# Changing a nanobody against D-aminoacyl-tRNA deacylase

The target is bacterial D-aminoacyl-tRNA deacylase: MRVLIQRVRSASVSVYGERIGSIGNGALLFVGFTHRDCEKAVTELASKTVNLRIFPDEQGRLQHSLIDVGGEILAVPQFTLYASTNRGRRPDFTHALAPDQASDLFDKFVFALDRVANRPIATGKFGTDMKVNLENDGPFTVMLAREPTD

The starting nanobody, numbered sequentially along its chain: QVQLQESGGGLVQTGGSLRLSCKASGRIFIQLNMAWSRQAPGKQREFVASIEDIEGKTYYSGSVKGRFTVSRDNAKETVYLQMNDLKPEDSAVYYCAAKYSSTSLENIDKYLYWGRGTQVTVSS

The two are predicted to dock like this:
């Protein structure tokens, strides 16, 4: 499971020409799942995302989490985080979890974020053509991962 | 947190009607697929009806199809269940549920947000 975190001043997602989610200051998350990802990885990465110190203090040190600053969260499903580019010029997505299983884990990830952040989570729409807009703040981008063991 | 609150349950005669409401708190209601389930004493929880978030497609169990209508009002952040031609076997606690993905909308085990329920009792 991979979570690409972008610190933002604003972000939004539109589907079918309608804006279905938007945030101000906080984080945009792109979330991807691979084969044998488990619910434990979902809950661990939800907690880690919300508690990670990615916001600066008065001295510019990364001291504050999303919880500390009351940051908003936009979670967008992104299976292409598991793209393989090792062969030819066309990305391969065979490592990405099948849509039905991935949608179940995405729902569980958002549910876990909602509980840990103790606030509503804005989302994209799984399995749709999404237009994502953001203003990256920094810029600051980091990827969290929990790859399946065994 | 997303919180769900059902209302509108009560006692009704066979052949009567009731309208259930479920209010969702949390400003993201438009992103939620909504469902109704029910559980009678000593029985398993069963799917009743669901409504999709964006396009509003509706699904019904065979036992309620043609008698019950699910609808939503996005401005009020509320989903409704209109129950007509009620029968004694419709007596149950009715639960509101929600999920983000539009997959498996008739599978009640896939719903993650649940209300506390409202009792519906249909007398002979």
């Amino acid at each position: 499971m991979r979570v690409l975190i972008q610190r933002v001043r604003s972000a939004s997602v539109s589907v079918y020409g309608e804006r279905i989610g938007s945030i101000g200051n906080g984080a945009l998350l792109f979330v991807g799942f691979t084969h044998r990802d488990c619910e434990k990885a979902v809950t661990e990465l939800a907690s880690k995302t919300v508690n990670l110190r990615i916001f600066p203090d008065e001295q510019g040190r990364l001291q504050h989490s999303l919880i500390d600053v009351g940051g908003e969260i936009l979670a967008v499903p992104q299976f292409t985080l598991y793209a393989s580019t090792n062969r030819g010029r066309r990305p391969d997505f065979t490592h990405a979890l099948a849509p039905d299983q991935a949608s179940d884990l995405f729902d569980k990830f958002v549910f876990a974020l909602d509980r840990v952040a103790n606030r509503p989570i804005a989302t994209g729409k799984f399995g749709t053509d999404m237009k994502v807009n953001l203003e990256n703040d920094g810029p600051f981008t980091v990827m969290l991962a929990r790859e399946p063991t065994d | 947190q997303v919180q769900l609150q059902e209302s509108g349950g009560g006692l009704v005669q066979t052949g009567g009607s009731l309208r259930l409401s479920c209010k969702a708190s949390g400003r993201i209601f438009i992103q939620l697929n909504m469902a109704w389930s029910r559980q009678a004493p000593g029985k398993q929880r069963e799917f009743v009806a669901s409504i999709e978030d964006i396009e509003g497609k509706t699904y019904y169990s065979g036992s309620v199809k043609g008698r019950f209508t699910v609808s939503r009002d996005n401005a009020k952040e509320t989903v409704y269940l209109q129950m007509n031609d009620l029968k004694p076997e419709d007596s149950a606690v009715y639960y509101c549920a929600a999920k983000y993905s539009s997959t498996s909308l008739e599978n009640i085990d896939k719903y993650l947000y649940w209300g506390r329920g409202t009792q519906v009792t249909v007398s002979s």

Every structure and binding effect here is a computer prediction, not a measurement.

## Design 1

Q: True or false: Q31->N is predicted to boost the binder's affinity for the target.

A: True, predicted affinity goes up. In CDR1, the shorter amide keeps its hydrogen bonds to the target backbone at I20 and T123. It stops packing against I20, but binder I30 and I54 take over, which may make for a closer fit. This becomes the working design.

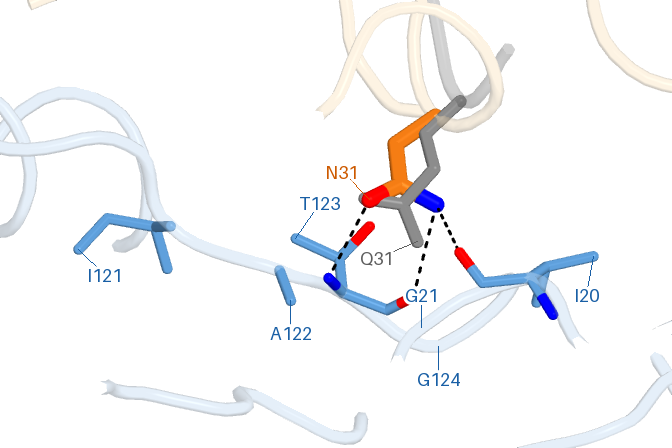
Q31->N near target I20 and T123, with the old side chain gray, the new one orange and target residues blue. In every panel, a dashed line is a polar contact in that particular model; only those that persist from model to model count as bonds in the text.

## Design 2

Q: How would you characterise the impact of D53->S on the bound state?

A: The modelled bound state is destabilised. D53 in CDR2 lies against target K125 and forms a salt bridge with it, whereas serine hardly reaches the lysine. Losing that charge pair is the likely cost, and D53 stays.

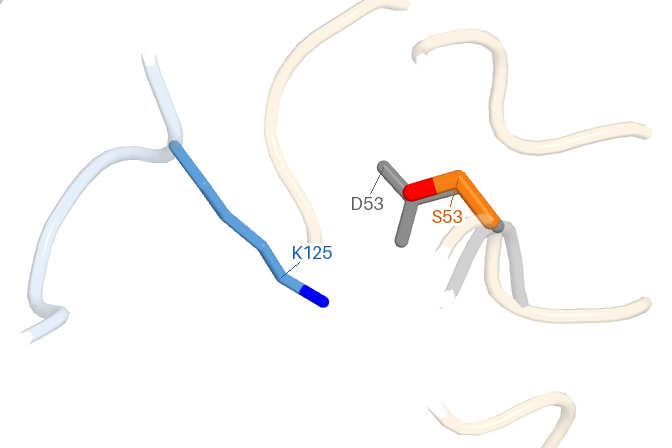
D53->S beside target K125.

## Design 3

Q: Could you tell me whether Y113->G improves affinity?

A: No, predicted affinity drops sharply. Y113 in CDR3 rests on F111 and D114 of a target helix and hydrogen-bonds to D114. Glycine only grazes F111. Binder Y100 and S101 pick up contacts, but these apparently cannot replace a buried ring. The change is dropped.

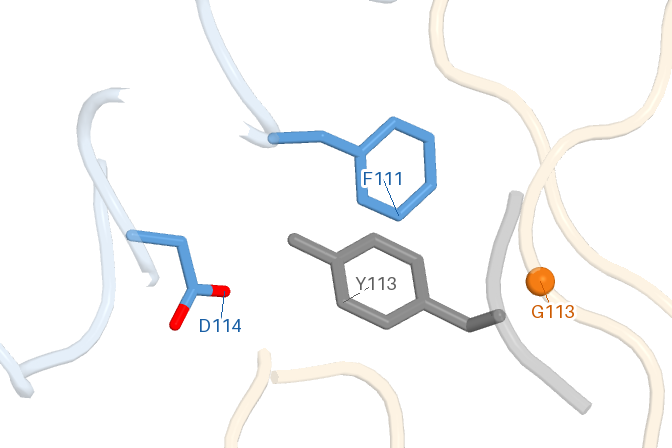
Y113->G beside target F111 and D114.

## Design 4

Q: Which direction does binding move with D53->R/N107->D?

A: Steeply downward, in the prediction. R53 trades the salt bridge with target K125 for a hydrogen bond to the G124 backbone. Binder E52 pairs with K125 instead, while N31 loses its bonds to I20 and T123 and gains one to I121.

Binder position 107, in CDR3, has no lasting contact either way. A positive charge beside K125 is therefore the likelier culprit, though the changes are not tested separately. Neither is kept.

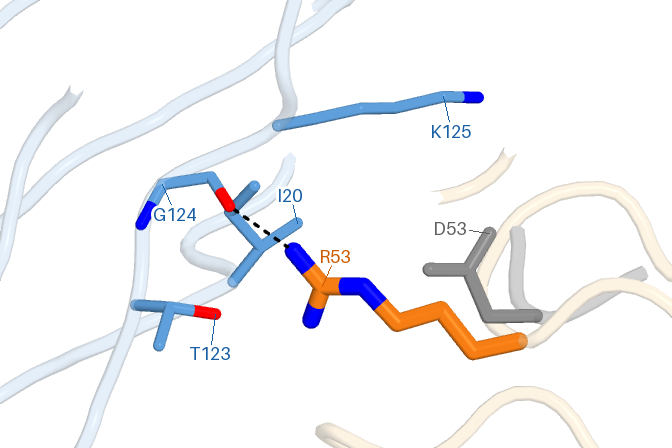
D53->R among target I20, T123, G124 and K125.

## Design 5

Q: Can I order I30->R/S101->T without worrying about losing binding?

A: Yes, binding is predicted to improve. In CDR1, R30 exchanges packing on target E18 and I20 for a salt bridge with E18. In CDR3, T101 keeps serine's hydrogen bonds to target D107, adds one to S103, and packs against S103, D107 and F126. Threonine offers a hydroxyl plus a methyl, which suits a partly polar, partly aromatic site.

Binder K99 and Y100 also gain contacts with D107. This design alone cannot divide the credit, and both changes enter the working design.

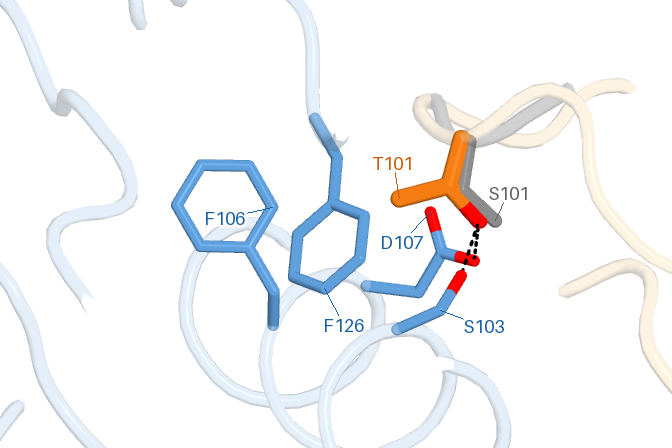
S101->T among target S103, F106, D107 and F126.

## Design 6

Q: Does the S102->F variant hold on to the target more tightly?

A: Seemingly not; its modelled grip loosens greatly. S102 in CDR3 hydrogen-bonds to target K125, which phenylalanine can only lean against. Binder N31, D53 and I54 each lose a packing contact too, suggesting that the bulky ring disturbs the neighbouring loops. S102 stays.

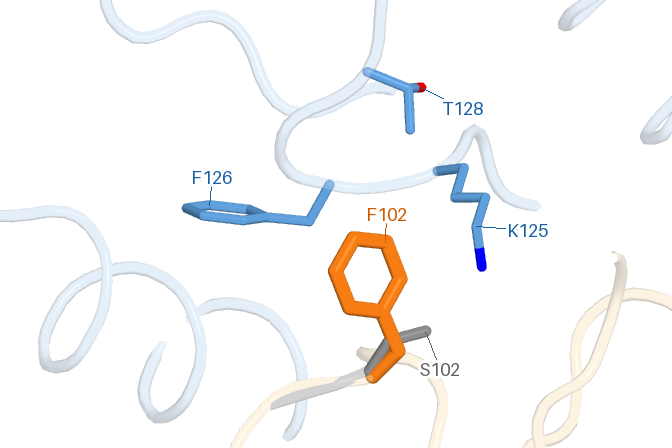
S102->F near target K125, F126 and T128.

## Design 7

Q: True or false: S104->N/E106->R is predicted to boost affinity.

A: False; predicted affinity stays about level. Neither CDR3 position has a persistent target contact beforehand. Afterwards N104 just brushes target D104 and R106 still finds no partner, which may explain why even a charge reversal matters so little. The working design is unchanged.

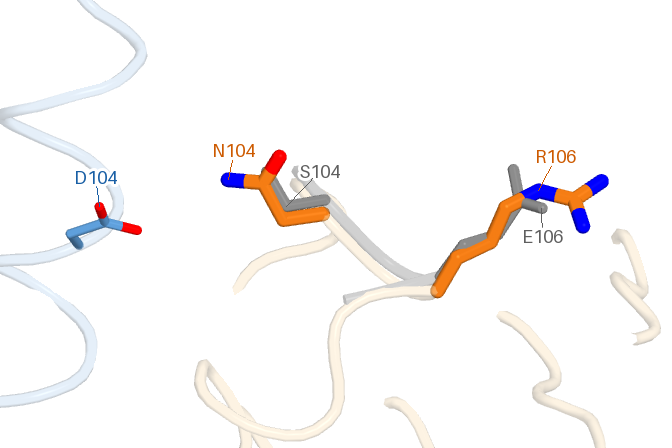
S104->N/E106->R with target D104.

## Design 8

Q: What does E55->F/K99->N do to the bound state?

A: The modelled bound state is strongly destabilised. Position 55 in CDR2 packs against target Y16 with either side chain. In CDR3, K99 has a salt bridge with target D107, which the short, neutral asparagine scarcely reaches. Binder T101 and T103 also lose contacts with S103, and I54 leaves Y16.

The missing salt bridge is a plausible cause, but F55 may share the blame. Both changes are discarded.

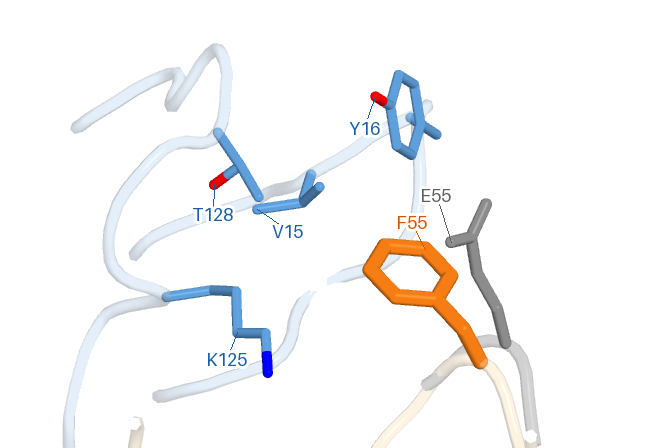
E55->F near target V15, Y16, K125 and T128.

## Design 9

Q: I'd like to know whether Y113->R improves affinity.

A: No, predicted affinity falls a long way. Arginine might seem a good partner for target D114, yet it forms no salt bridge and loses tyrosine's contacts there, retaining only the packing on F111. With glycine faring badly too, the site seems to favor a flat ring. The change is set aside.

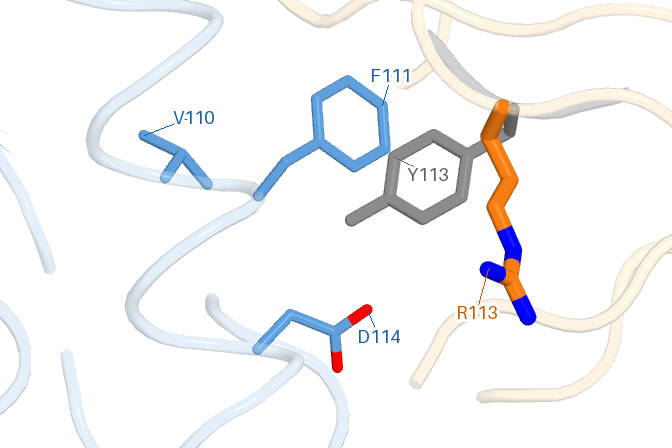
Y113->R near target V110, F111 and D114.

## Design 10

Q: Which way does binding move with I28->G?

A: Nowhere much; predicted binding stays flat. I28 in CDR1 sits against P120 and I121 in a target loop, and glycine gives up both contacts. Binder R27 moves onto P120, which may compensate. With nothing gained, I28 stays.

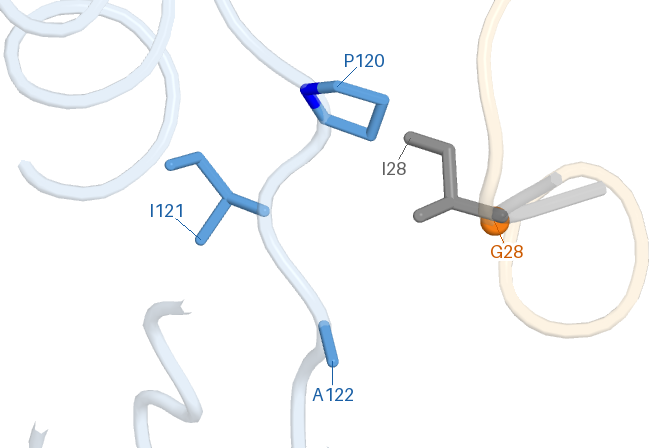
I28->G beside target P120, I121 and A122.

## Design 11

Q: Can I order T101->V without risking binding?

A: No, predicted binding drops. Valine has nearly threonine's shape, with a methyl in place of the hydroxyl. It keeps the backbone hydrogen bond to target D107 and still packs on S103 and D107, but loses the side-chain bonds to both and the contact with F126. The hydroxyl appears to matter, so T101 stays.

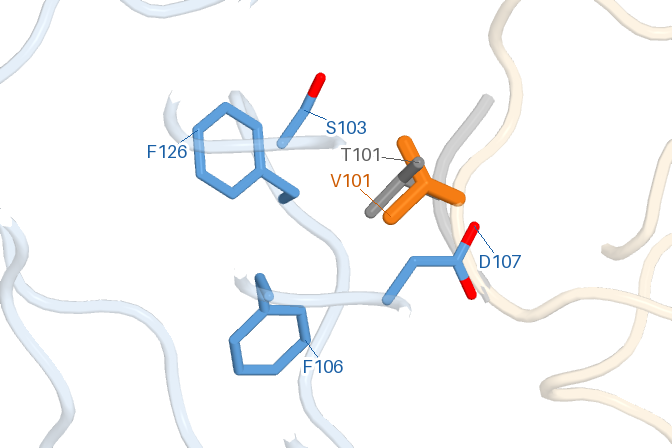
T101->V among target S103, F106, D107 and F126.

## Design 12

Q: Does the I28->M variant hold the target more tightly?

A: Seemingly not; its modelled grip stays similar. Methionine keeps the contacts with target P120 and I121 and extends to A122. Since neither removing nor lengthening this side chain makes much difference, its packing probably contributes little. The working design keeps I28.

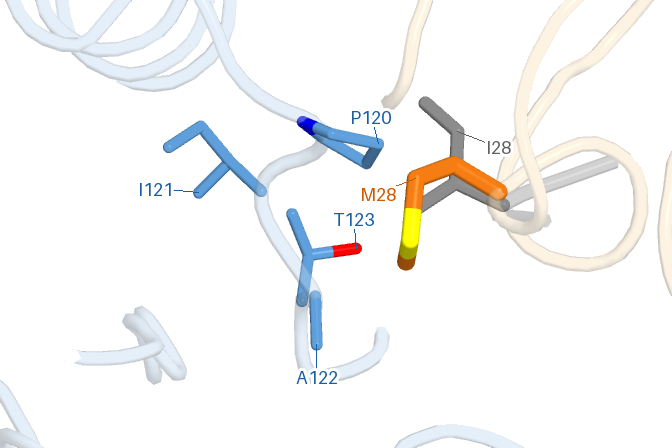
I28->M along target P120, I121, A122 and T123.

## Design 13

Q: True or false: R30->I/S104->N is predicted to raise affinity.

A: False; predicted affinity is about the same. Restoring isoleucine swaps the salt bridge with target E18 for packing on I20, while N104 again only skims target D104. Unless the two changes offset each other, the E18 salt bridge is dispensable, which points to T101 as the main contributor in design 5. Neither change is adopted.

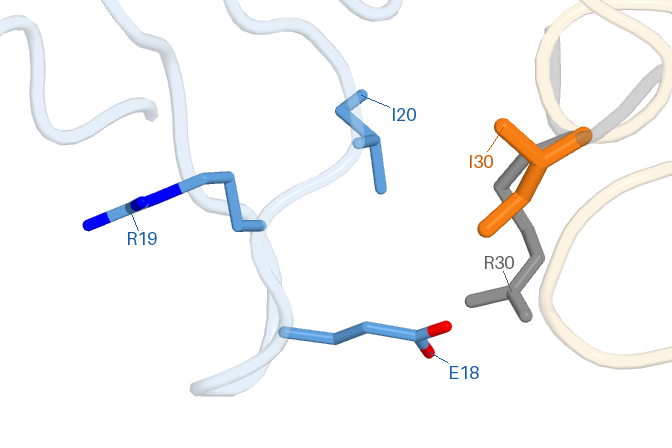
R30->I beside target E18, R19 and I20.

## Design 14

Q: How would you describe the effect of L112->D on the bound state?

A: The modelled bound state is destabilised. L112 in CDR3 lies across D107, K108 and F111 on the target helix. Aspartate still touches F111 and gains a salt bridge with K108, but it brings a negative charge close to D107. That repulsion and the reduced nonpolar packing probably outweigh the new pair. L112 stays.

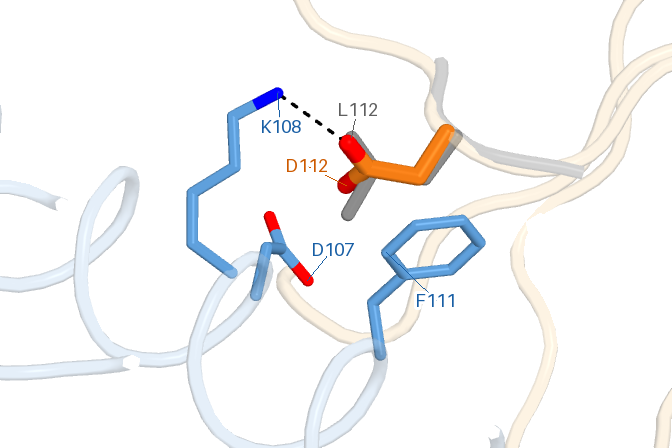
L112->D against target D107, K108 and F111.

## Design 15

Q: Could you tell me whether Y113->F improves affinity?

A: Yes, predicted affinity improves. Phenylalanine gives up the hydrogen bond to target D114 but keeps the ring against F111 and D114. The binder's N-terminal framework also gains contacts: Q1 hydrogen-bonds to R115 and touches N118, and V2 meets P120. The ring thus seems to be what counts, and removing the hydroxyl may let the N-terminus settle closer. F113 joins the working design.

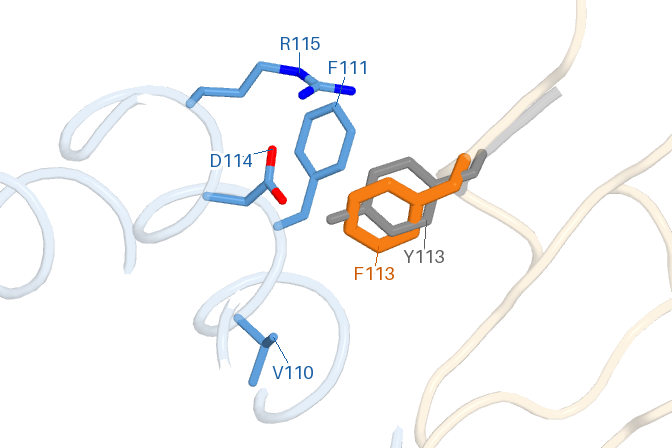
Y113->F near target V110, F111, D114 and R115.

## Design 16

Q: Which direction does binding move with R30->Y/F113->Q?

A: Far downward, as modelled. Y30 loses the salt bridge with target E18 and finds no stable replacement. Q113 touches F111 but no longer D114, and the contacts just gained by binder Q1 and V2 disappear. A new salt bridge between binder E52 and target K125 does not make up for this.

Losing the ring at 113 fits the glycine and arginine results, although Y30 may also contribute. Neither change is kept.

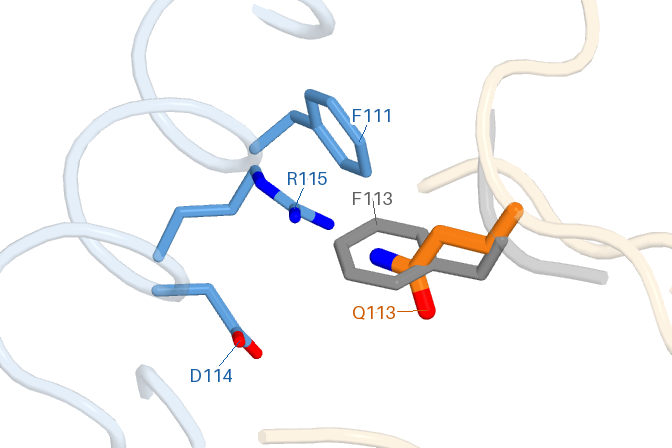
F113->Q near target F111, D114 and R115.

## What this target wants

The best overall is design 15, carrying Q31->N/I30->R/S101->T/Y113->F, and it is predicted to bind far better than the starting nanobody: QVQLQESGGGLVQTGGSLRLSCKASGRIFRNLNMAWSRQAPGKQREFVASIEDIEGKTYYSGSVKGRFTVSRDNAKETVYLQMNDLKPEDSAVYYCAAKYTSTSLENIDKYLFWGRGTQVTVSS

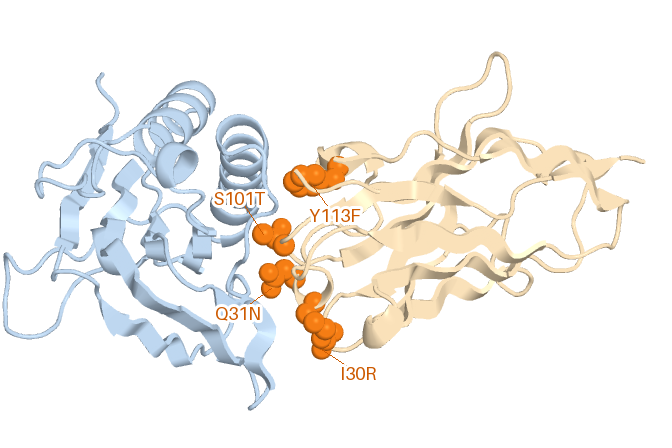
The final complex, with the target pale blue, the binder pale orange and side chains that differ from the start as orange spheres.

Along the target helix, the predictions favor a CDR3 that combines nonpolar packing with well-placed polar groups. Position 113 does best with an aromatic ring against target F111, phenylalanine ahead of tyrosine, and 112 prefers leucine to an acid. Position 101 favors threonine, whose hydroxyl reaches target S103 and D107. Binder K99, paired with D107, looks worth keeping. Binder Y100, T103 and K110 also make contacts in the final model, but their importance is untested.

Around target K125, the predictions favor an acid at binder 53 and a small hydrogen-bonding side chain at 102. At 31, asparagine is favored over glutamine for meeting the target backbone at I20 and T123. Binder positions 28, 104 and 106 appear tolerant, and 30 seems to accept either arginine or isoleucine.

The changes to avoid, by these predictions, are removing the ring at 113, the hydroxyl at 101 or the negative charge at 53, putting bulk at 102, and placing an acid at 112 next to target D107.